Side-chain swaps in a nanobody against leucine-responsive regulatory protein

A phenylalanine projects from a strand of the target, flanked by a serine and an arginine. Beside it, a helical region offers a second phenylalanine, a methionine, a tyrosine and several polar side chains. This site belongs to leucine-responsive regulatory protein from Pseudomonadota, and the binder is a nanobody.

Target sequence: MIKGSVSLVDASKVGRPITIMVQVTIENERLDLLEEDKQRFVTCPQVQQVYYVTGDFDFLLVINVRDMAEYEALTRELFFASGNIKSFRTIVSMQNAKQEMTVIIE

Starting nanobody: QLQLVESGGGLVQAGGSMRLSCAASGFILLYLVGWHRQAPGKQRELVAKIFLSYTSYDDSVKGRFTISRDNTKNTVYLQMNSLKVEDTAVYYCAASEEYGPDRWDYWGQGTQVTVSS

A model of the two together, with the target as the first chain:
């Protein structure tokens, strides 16, 4: 049963060609603060994906922006405005060799 | 690997001005870049840092020093005004891949600044 459909759009062809991955480390993993951070990331329209991850950092964000000025503005909203962000690392994609949201159906 | 090369140091009289440059071998816009200094017998200290348009200064240099960048030249500057004898030190440019760390990943070789009275 199909409960809905979505269309996948190439971000470069609709004016947000720059894909940025951000590794985010938070100060305090207390459940209420964690949920506040997660909701701030999830509700940001330019943030396409949010993962709470294992390893050396806490969240991985996938963000699409028009240019680096838009990214700078997002860092204020997402990271600098919060007291709970310890650090973040910015990784700009040079080429999106594969970017799929669908899964193989058996 | 990012390589950093400082230039612009030398001898200057107290009250004078000097501009240090930090040229990078690679794309530097996404790095946190900081100027540090180390006077003889003292620990190395962060003087100023820049990430995108955000800047921060040690209290001892606020109002006298300005950190800036020129992305077309891939260079970060430290403009030093109203220099004092206590500003005498070796100045190092450093960069970090991560905003917010307590460590710096890449360092230049340093440039001597000497302020005479």
């Amino acid at each position: 049963m199909i409960k809905g459909s979505v269309s996948l759009v190439d971000a470069s062809k609709v004016g947000r060609p720059i894909t940025i991955m951000v590794q985010v480390t938070i100060e305090n993993e207390r459940l209420d603060l964690l949920e506040e951070d997660k909701q701030r990331f999830v509700t940001c329209p330019q943030v396409q994906q949010v993962y709470y991850v294992t390893g050396d950092f806490d969240f991985l964000l996938v963000i699409n922006v028009r240019d680096m000025a838009e990214y700078e503005a997002l860092t204020r909203e997402l990271f600098f405005a919060s007291g709970n962000i310890k650090s973040f690392r910015t990784i700009v994609s040079m080429q999106n060799a594969k970017q799929e949201m669908t899964v193989i159906i058996e | 690997q990012l390589q950093l090369v400082e230039s612009g140091g030398g001898l200057v009289q107290a009250g004078g001005s000097m501009r240090l440059s930090c040229a990078a071998s690679g794309f530097i816009l996404l790095y946190l870049v900081g100027w540090h200094r180390q006077a003889p017998g003292k620990q190395r200290e962060l003087v100023a840092k820049i990430f995108l348009s955000y800047t921060s200064y040690d209290d001892s240099v606020k109002g006298r020093f300005t950190i800036s960048r020129d992305n077309t030249k891939n260079t970060v500057y430290l403009q030093m005004n109203s220099l004092k004898v206590e500003d005498t030190a070796v100045y190092y440019c450093a960069a970090s891949e991560e905003y917010g760390p307590d460590r710096w990943d890449y360092w230049g070789q340093g440039t001597q600044v000497t302020v005479s009275s």

All structures and effects here come from computational assessment of the interface, with nothing measured at the bench. Numbering runs sequentially along each chain, without an antibody scheme. Every swap is in the binder, and each variant is built on and compared with the best design so far, the template.

The first variant is F51L/Y54W, in CDR2. F51 rests against target F88, while Y54 lies on target R76 and F80 and hydrogen-bonds to T75 and the E72 backbone. Predicted binding is much weaker. The complex cannot be placed with confidence, so neither the smaller leucine nor the bulkier tryptophan can be singled out.

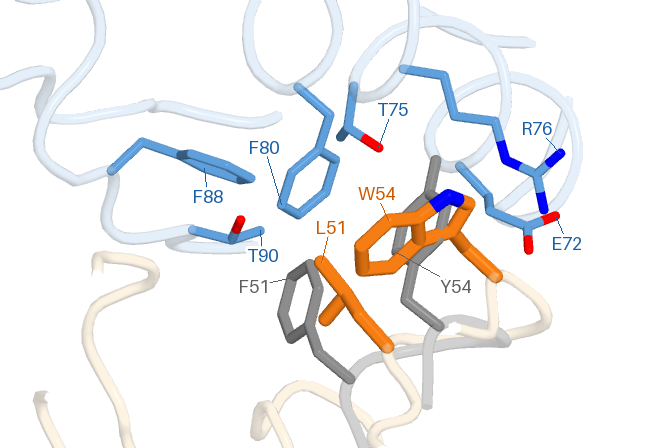
F51L/Y54W near target E72, T75, R76, F80 and F88, with old side chains gray, new ones orange and target residues blue. The close-ups each come from a single predicted structure, whose polar contacts are dashed; the discussion ignores those that don't recur across predictions.

S53E/Y99M changes a CDR2 serine that hydrogen-bonds to target E72 through side chain and backbone, and a CDR3 tyrosine that touches target F80 and F88 and pairs with the F88 backbone. The variant ranks lower. No reliable structure emerges, though both repulsion between glutamates and loss of the aromatic ring are plausible costs.

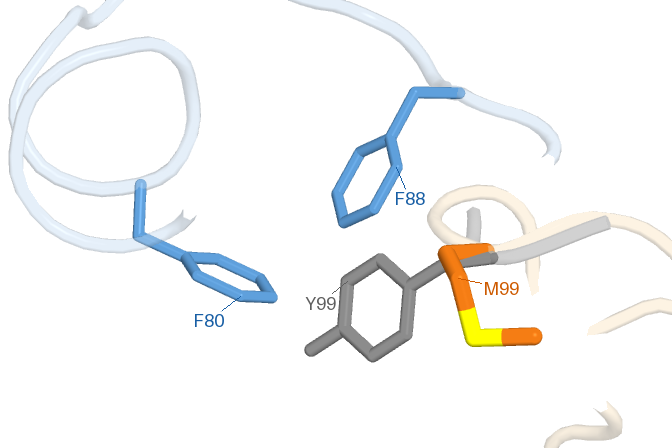
The Y99M swap beside target F80 and F88.

Y54R replaces the tyrosine that reaches target E72, T75, R76 and F80. Predicted affinity increases, and this becomes the template. The arginine keeps only the F80 contact, so the gain comes despite lost hydrogen bonds. The contacts do not explain it, but a flexible chain may let CDR2 settle more comfortably than a rigid ring does.

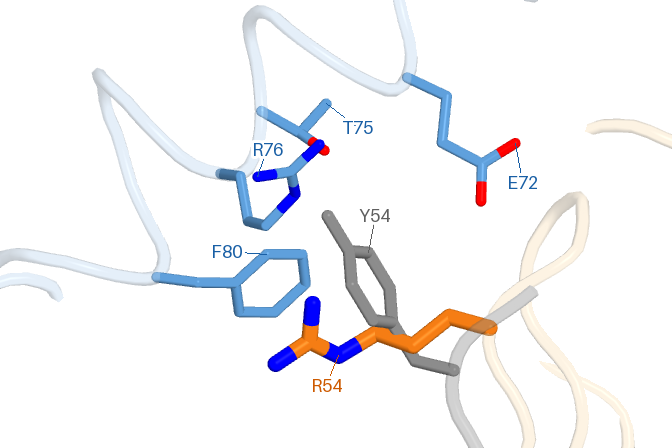
Y54R among target E72, T75, R76 and F80.

L30T/L52F alters a CDR1 leucine touching target V92 and a CDR2 leucine lying against target Y71 and E72. The pair is computed to be favorable and is carried forward. T30 has no consistent partner, while F52 keeps the leucine's contacts and extends to target M68. Binder Y31 also meets M68, binder F51 reaches target T75, and binder E97 forms a backbone hydrogen bond with target T90. The larger ring probably covers the helix better, although the swaps are not separated here.

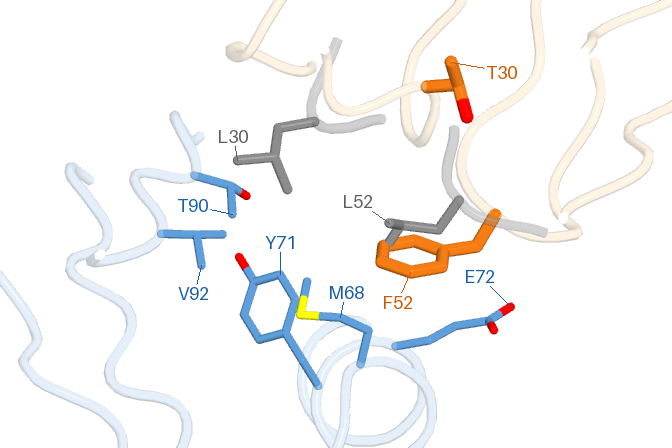
L30T/L52F with target M68, Y71, E72, T90 and V92.

F52Y/Y99H adds a hydroxyl to the ring on target M68, Y71 and E72, and shrinks the ring on target F80 and F88. This variant ranks far lower and has no trustworthy pose. Both swaps bring polarity to largely nonpolar contacts, which may be the trouble.

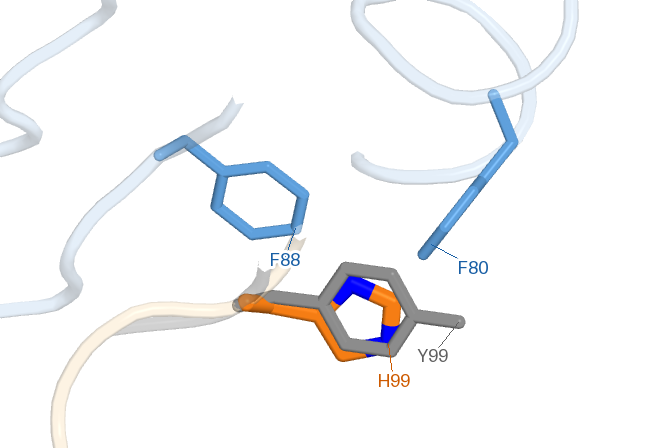
Y99H next to target F80 and F88.

In the template, F51 sits among target T75, F80 and F88, and R54 also touches F80. F51V/R54L makes both aliphatic and is predicted to diminish binding sharply. The binder's placement is uncertain, but valine is probably too short to fill the phenyl ring's space, and losing the arginine may add to the cost.

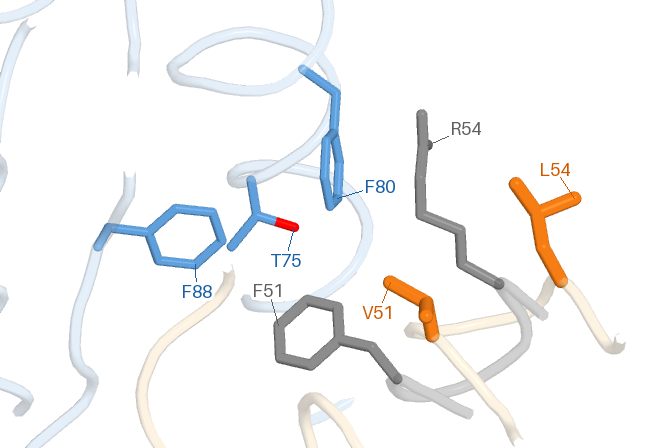
F51V/R54L near target T75, F80 and F88.

F51L alone replaces the ring that spans target T75, F80 and F88. Predicted affinity decreases steeply. Leucine reaches only F80, binder Y31 leaves target M68, and a salt bridge between binder D105 and target R89 disappears. Hydrophobicity alone seems insufficient here; the position apparently needs the reach and flat face of a phenyl ring.

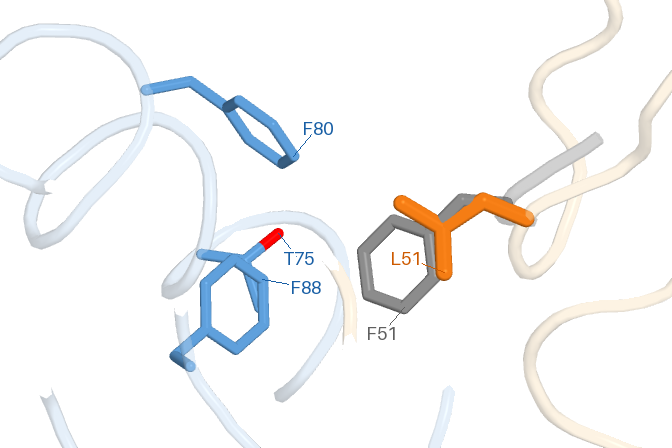
F51L with target T75, F80 and F88.

F52L/R54H changes the ring on target M68, Y71 and E72 together with the arginine on target F80. Predicted binding is weaker. L52 falls short of M68, while H54 touches E72, R76 and F80 and makes hydrogen bonds along the helix. The binder-to-target contacts Y31–M68, F51–T75 and E97–T90 vanish, suggesting that the new polar bonds do not repay a poorer overall fit.

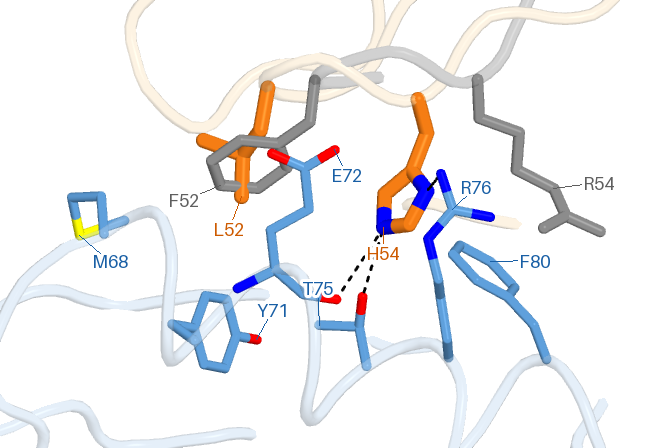
F52L/R54H along target M68, Y71, E72, T75, R76 and F80.

F52E puts a carboxylate where the ring meets target M68, Y71 and E72. It is computed to be strongly unfavorable. The glutamate hydrogen-bonds to target T75 but gives up M68 and Y71 and lies close to the negative E72. Lost nonpolar packing and charge repulsion probably act together.

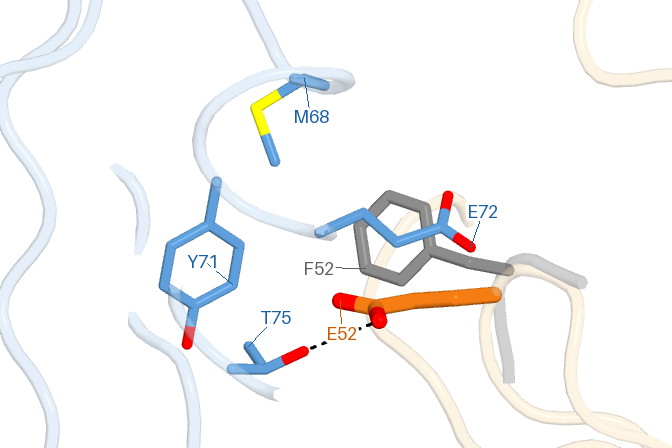
F52E beside target M68, Y71, E72 and T75.

S53N/Y99F enlarges the serine bonded to target E72 and strips the hydroxyl from the tyrosine on target F80 and F88. It ranks lower than the template. F99 preserves the tyrosine's contacts, whereas N53 holds E72 only through its backbone, and binder D105 loses target R89. The missing serine hydrogen bond is the more visible suspect, though neither swap is tested alone.

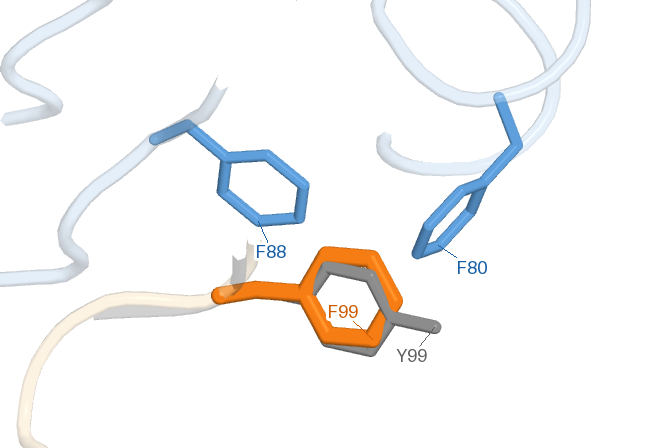
Y99F against target F80 and F88.

Y31L/R54F replaces the CDR1 tyrosine on target M68 and the arginine on target F80. Predicted binding is far weaker. L31 finds no lasting contact, and F54 lies against target R76 and F80. Binder L29 and T30 pick up target M68 and T90, but binder F51, E97 and D105 lose their respective links to T75, T90 and R89. A ring at 54 may shift the binder, with an unknown contribution from L31.

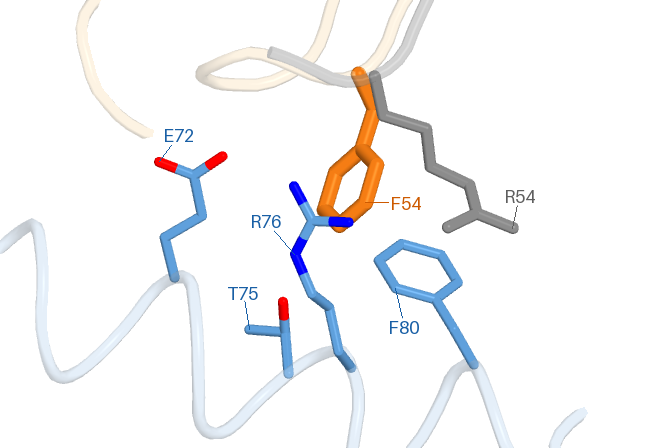
R54F near target E72, T75, R76 and F80.

R54Y returns the starting tyrosine to a position where arginine touches only target F80. Predicted affinity decreases. The tyrosine contacts target E72, R76 and F80 and hydrogen-bonds to E72, T75 and R76, yet the binder-to-target contacts Y31–M68, F51–T75 and E97–T90 are lost. A residue can look well connected locally while apparently costing more elsewhere.

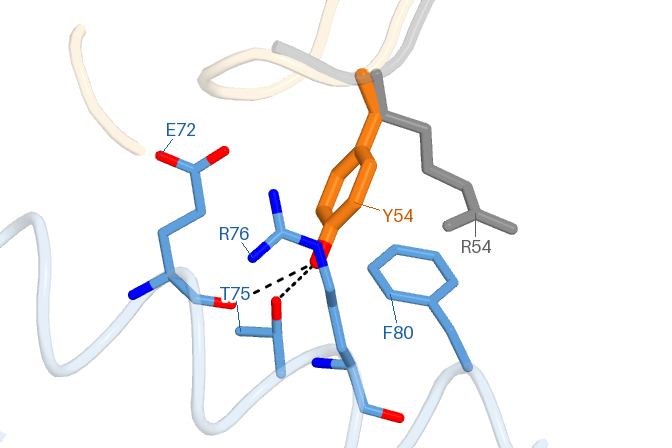
R54Y among target E72, T75, R76 and F80.

F51Y/E98L modifies the ring on target T75, F80 and F88, and removes a CDR3 glutamate that hydrogen-bonds to target S87 and forms a salt bridge with R89. The pair is predicted to diminish binding. Y51 trades its T75 contact for a hydrogen bond to target T90, and L98 lies along S87, F88 and R89 without polar bonds. Either a hydroxyl in a snug space or the lost charge pairing could be responsible.

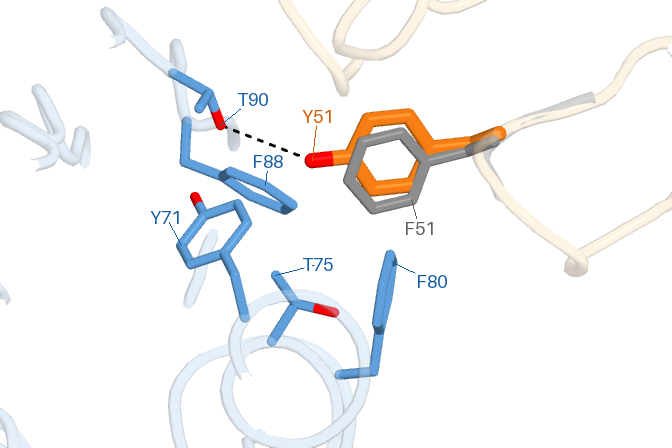
F51Y surrounded by target Y71, T75, F80, F88 and T90.

R54H, now by itself, exchanges the arginine on target F80 for a small ring. The variant ranks lower. Histidine touches target R76 as well as F80, and binder L29, T30 and P101 gain contacts while Y31, E97 and D105 lose some. As with tyrosine, a ring against R76 seems to seat the binder less well.

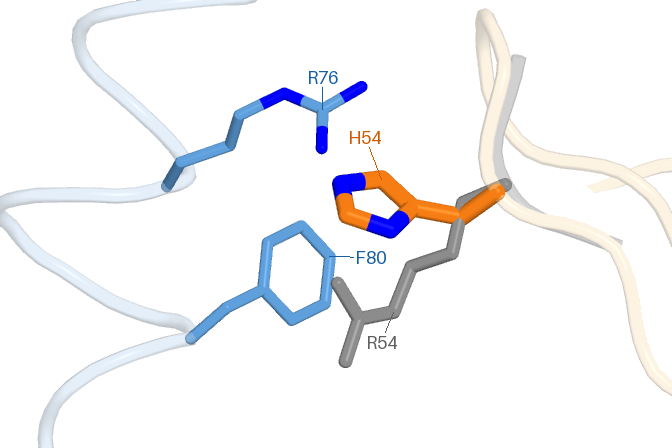
R54H beside target R76 and F80.

F51V/F52L removes both CDR2 phenyl rings, which together cover target M68, Y71, E72, T75, F80 and F88. It is computed to be highly unfavorable, and no dependable complex is obtained. That fits the cost of shrinking F51 alone, with the smaller residue at 52 possibly compounding it.

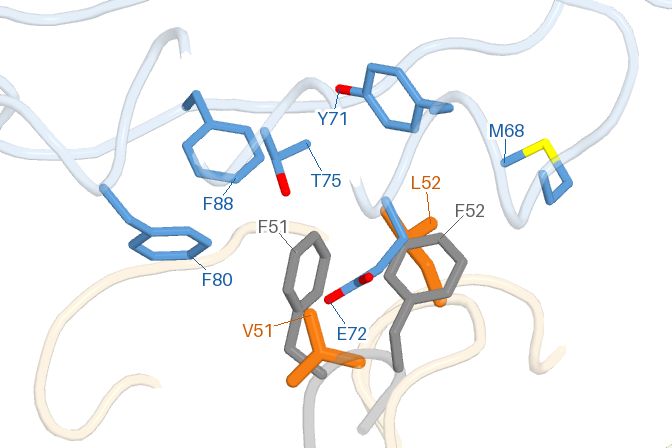
F51V/F52L with target M68, Y71, E72, T75, F80 and F88.

F51I/Y99W changes two residues that share target F80 and F88, making one smaller and the other larger. Predicted affinity decreases greatly. With the pose unresolved, one can only infer that extra bulk at 99 does not substitute for the ring at 51.

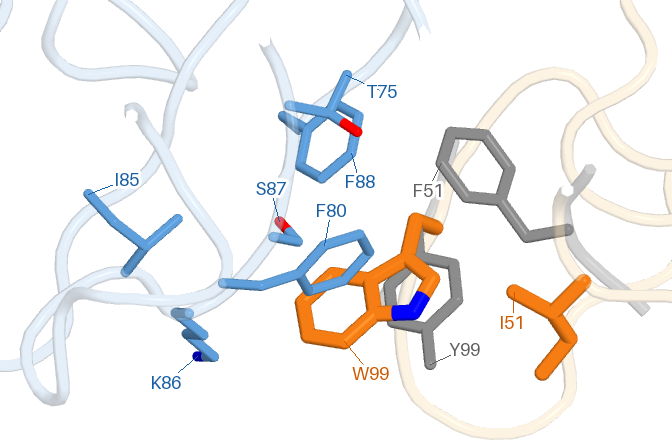
F51I/Y99W near target T75, F80 and I85 through F88.

Y31M/S96A replaces the tyrosine on target M68 and a CDR3 serine with no regular target contact. It ranks higher and becomes the template. Neither new side chain engages the target steadily. Binder L29 and T30 now meet target M68 and T90, while binder E97 loses its backbone bond to T90 and D105 its salt bridge to R89. These exchanges leave the gain unexplained; an effect on loop shape is possible.

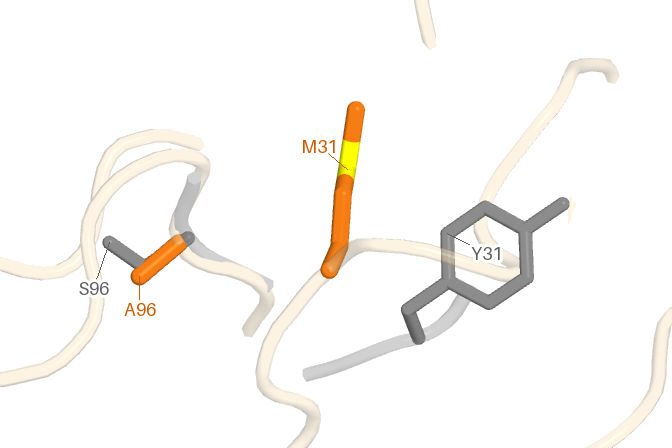
Y31M/S96A, with the old binder overlaid on the new pose and no target residue near enough to draw.

M31Y/P101T restores tyrosine in place of a methionine that has no firm partner, and changes a CDR3 proline that just grazes target S87. The pair is predicted to boost binding, and both swaps are kept. Y31 makes no persistent contact and T101 only brushes S87, but binder E98 now also touches target F88. Removing proline's backbone constraint may let CDR3 adjust, although the tyrosine could contribute too.

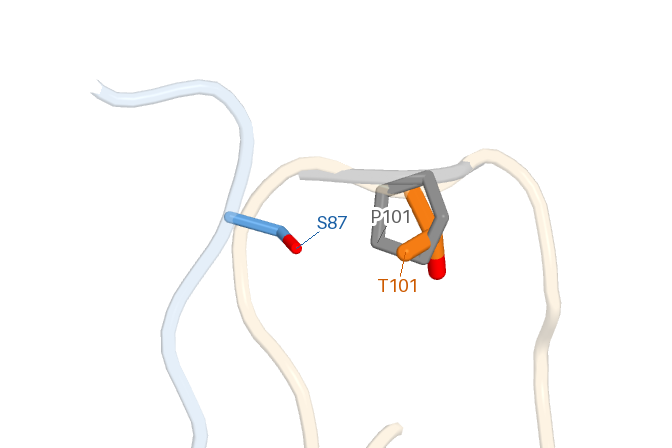
P101T beside target S87.

F52L/R54Y puts the starting residues back in place of the ring on target M68, Y71 and E72 and the arginine on target F80. Predicted binding is weaker, so the template stands. Y54 recovers its hydrogen bonds to the helix, but L52 misses M68 and binder F51 loses target T75. Once again, broad packing appears to be worth more than additional polar bonds at 54.

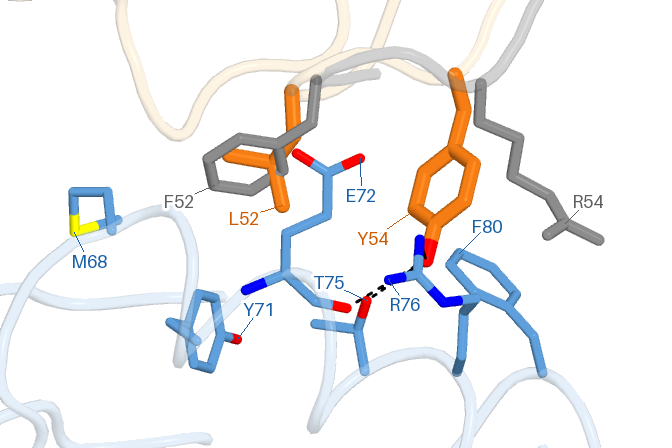
F52L/R54Y along target M68, Y71, E72, T75, R76 and F80.

The best design overall is the M31Y/P101T variant, which differs from the start by L30T/L52F/Y54R/S96A/P101T. It ranks far higher than the start, and its interface is predicted with confidence.

Final nanobody: QLQLVESGGGLVQAGGSMRLSCAASGFILTYLVGWHRQAPGKQRELVAKIFFSRTSYDDSVKGRFTISRDNTKNTVYLQMNSLKVEDTAVYYCAAAEEYGTDRWDYWGQGTQVTVSS

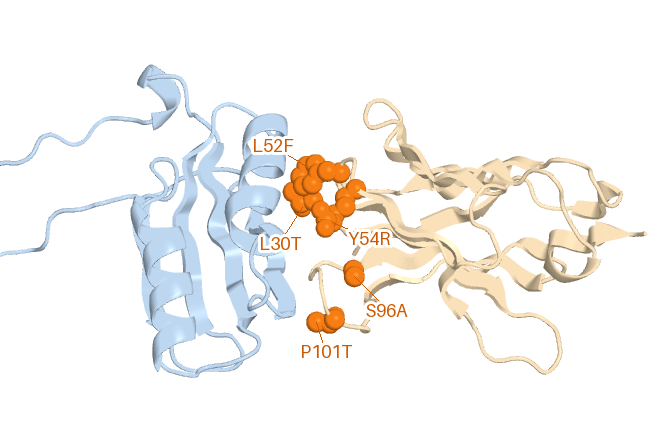
The final complex, with the target pale blue, the binder pale orange and side chains that differ from the start as orange spheres.

Against this target, the predictions favor an aromatic core. Phenylalanine at binder position 51 bridges target T75, F80 and F88, and another at 52 covers M68, Y71 and E72. Tyrosine at 99 meets target F80 and F88 and pairs with the strand backbone, though it is only ever changed alongside another residue. At 54, arginine against target F80 is preferred to tyrosine or histidine, even when those make more hydrogen bonds.

Around that core, the favored designs keep serine at 53 for target E72, and glutamates at 97 and 98 for target R89 and S87. Binder L29 and T30 add contacts with target M68 and T90, and positions with little direct contact, such as 31, 96 and 101, are worth varying. The predictions argue against an aliphatic residue at 51, a smaller or acidic one at 52, a ring at 54, and giving up nonpolar packing for extra hydrogen bonds.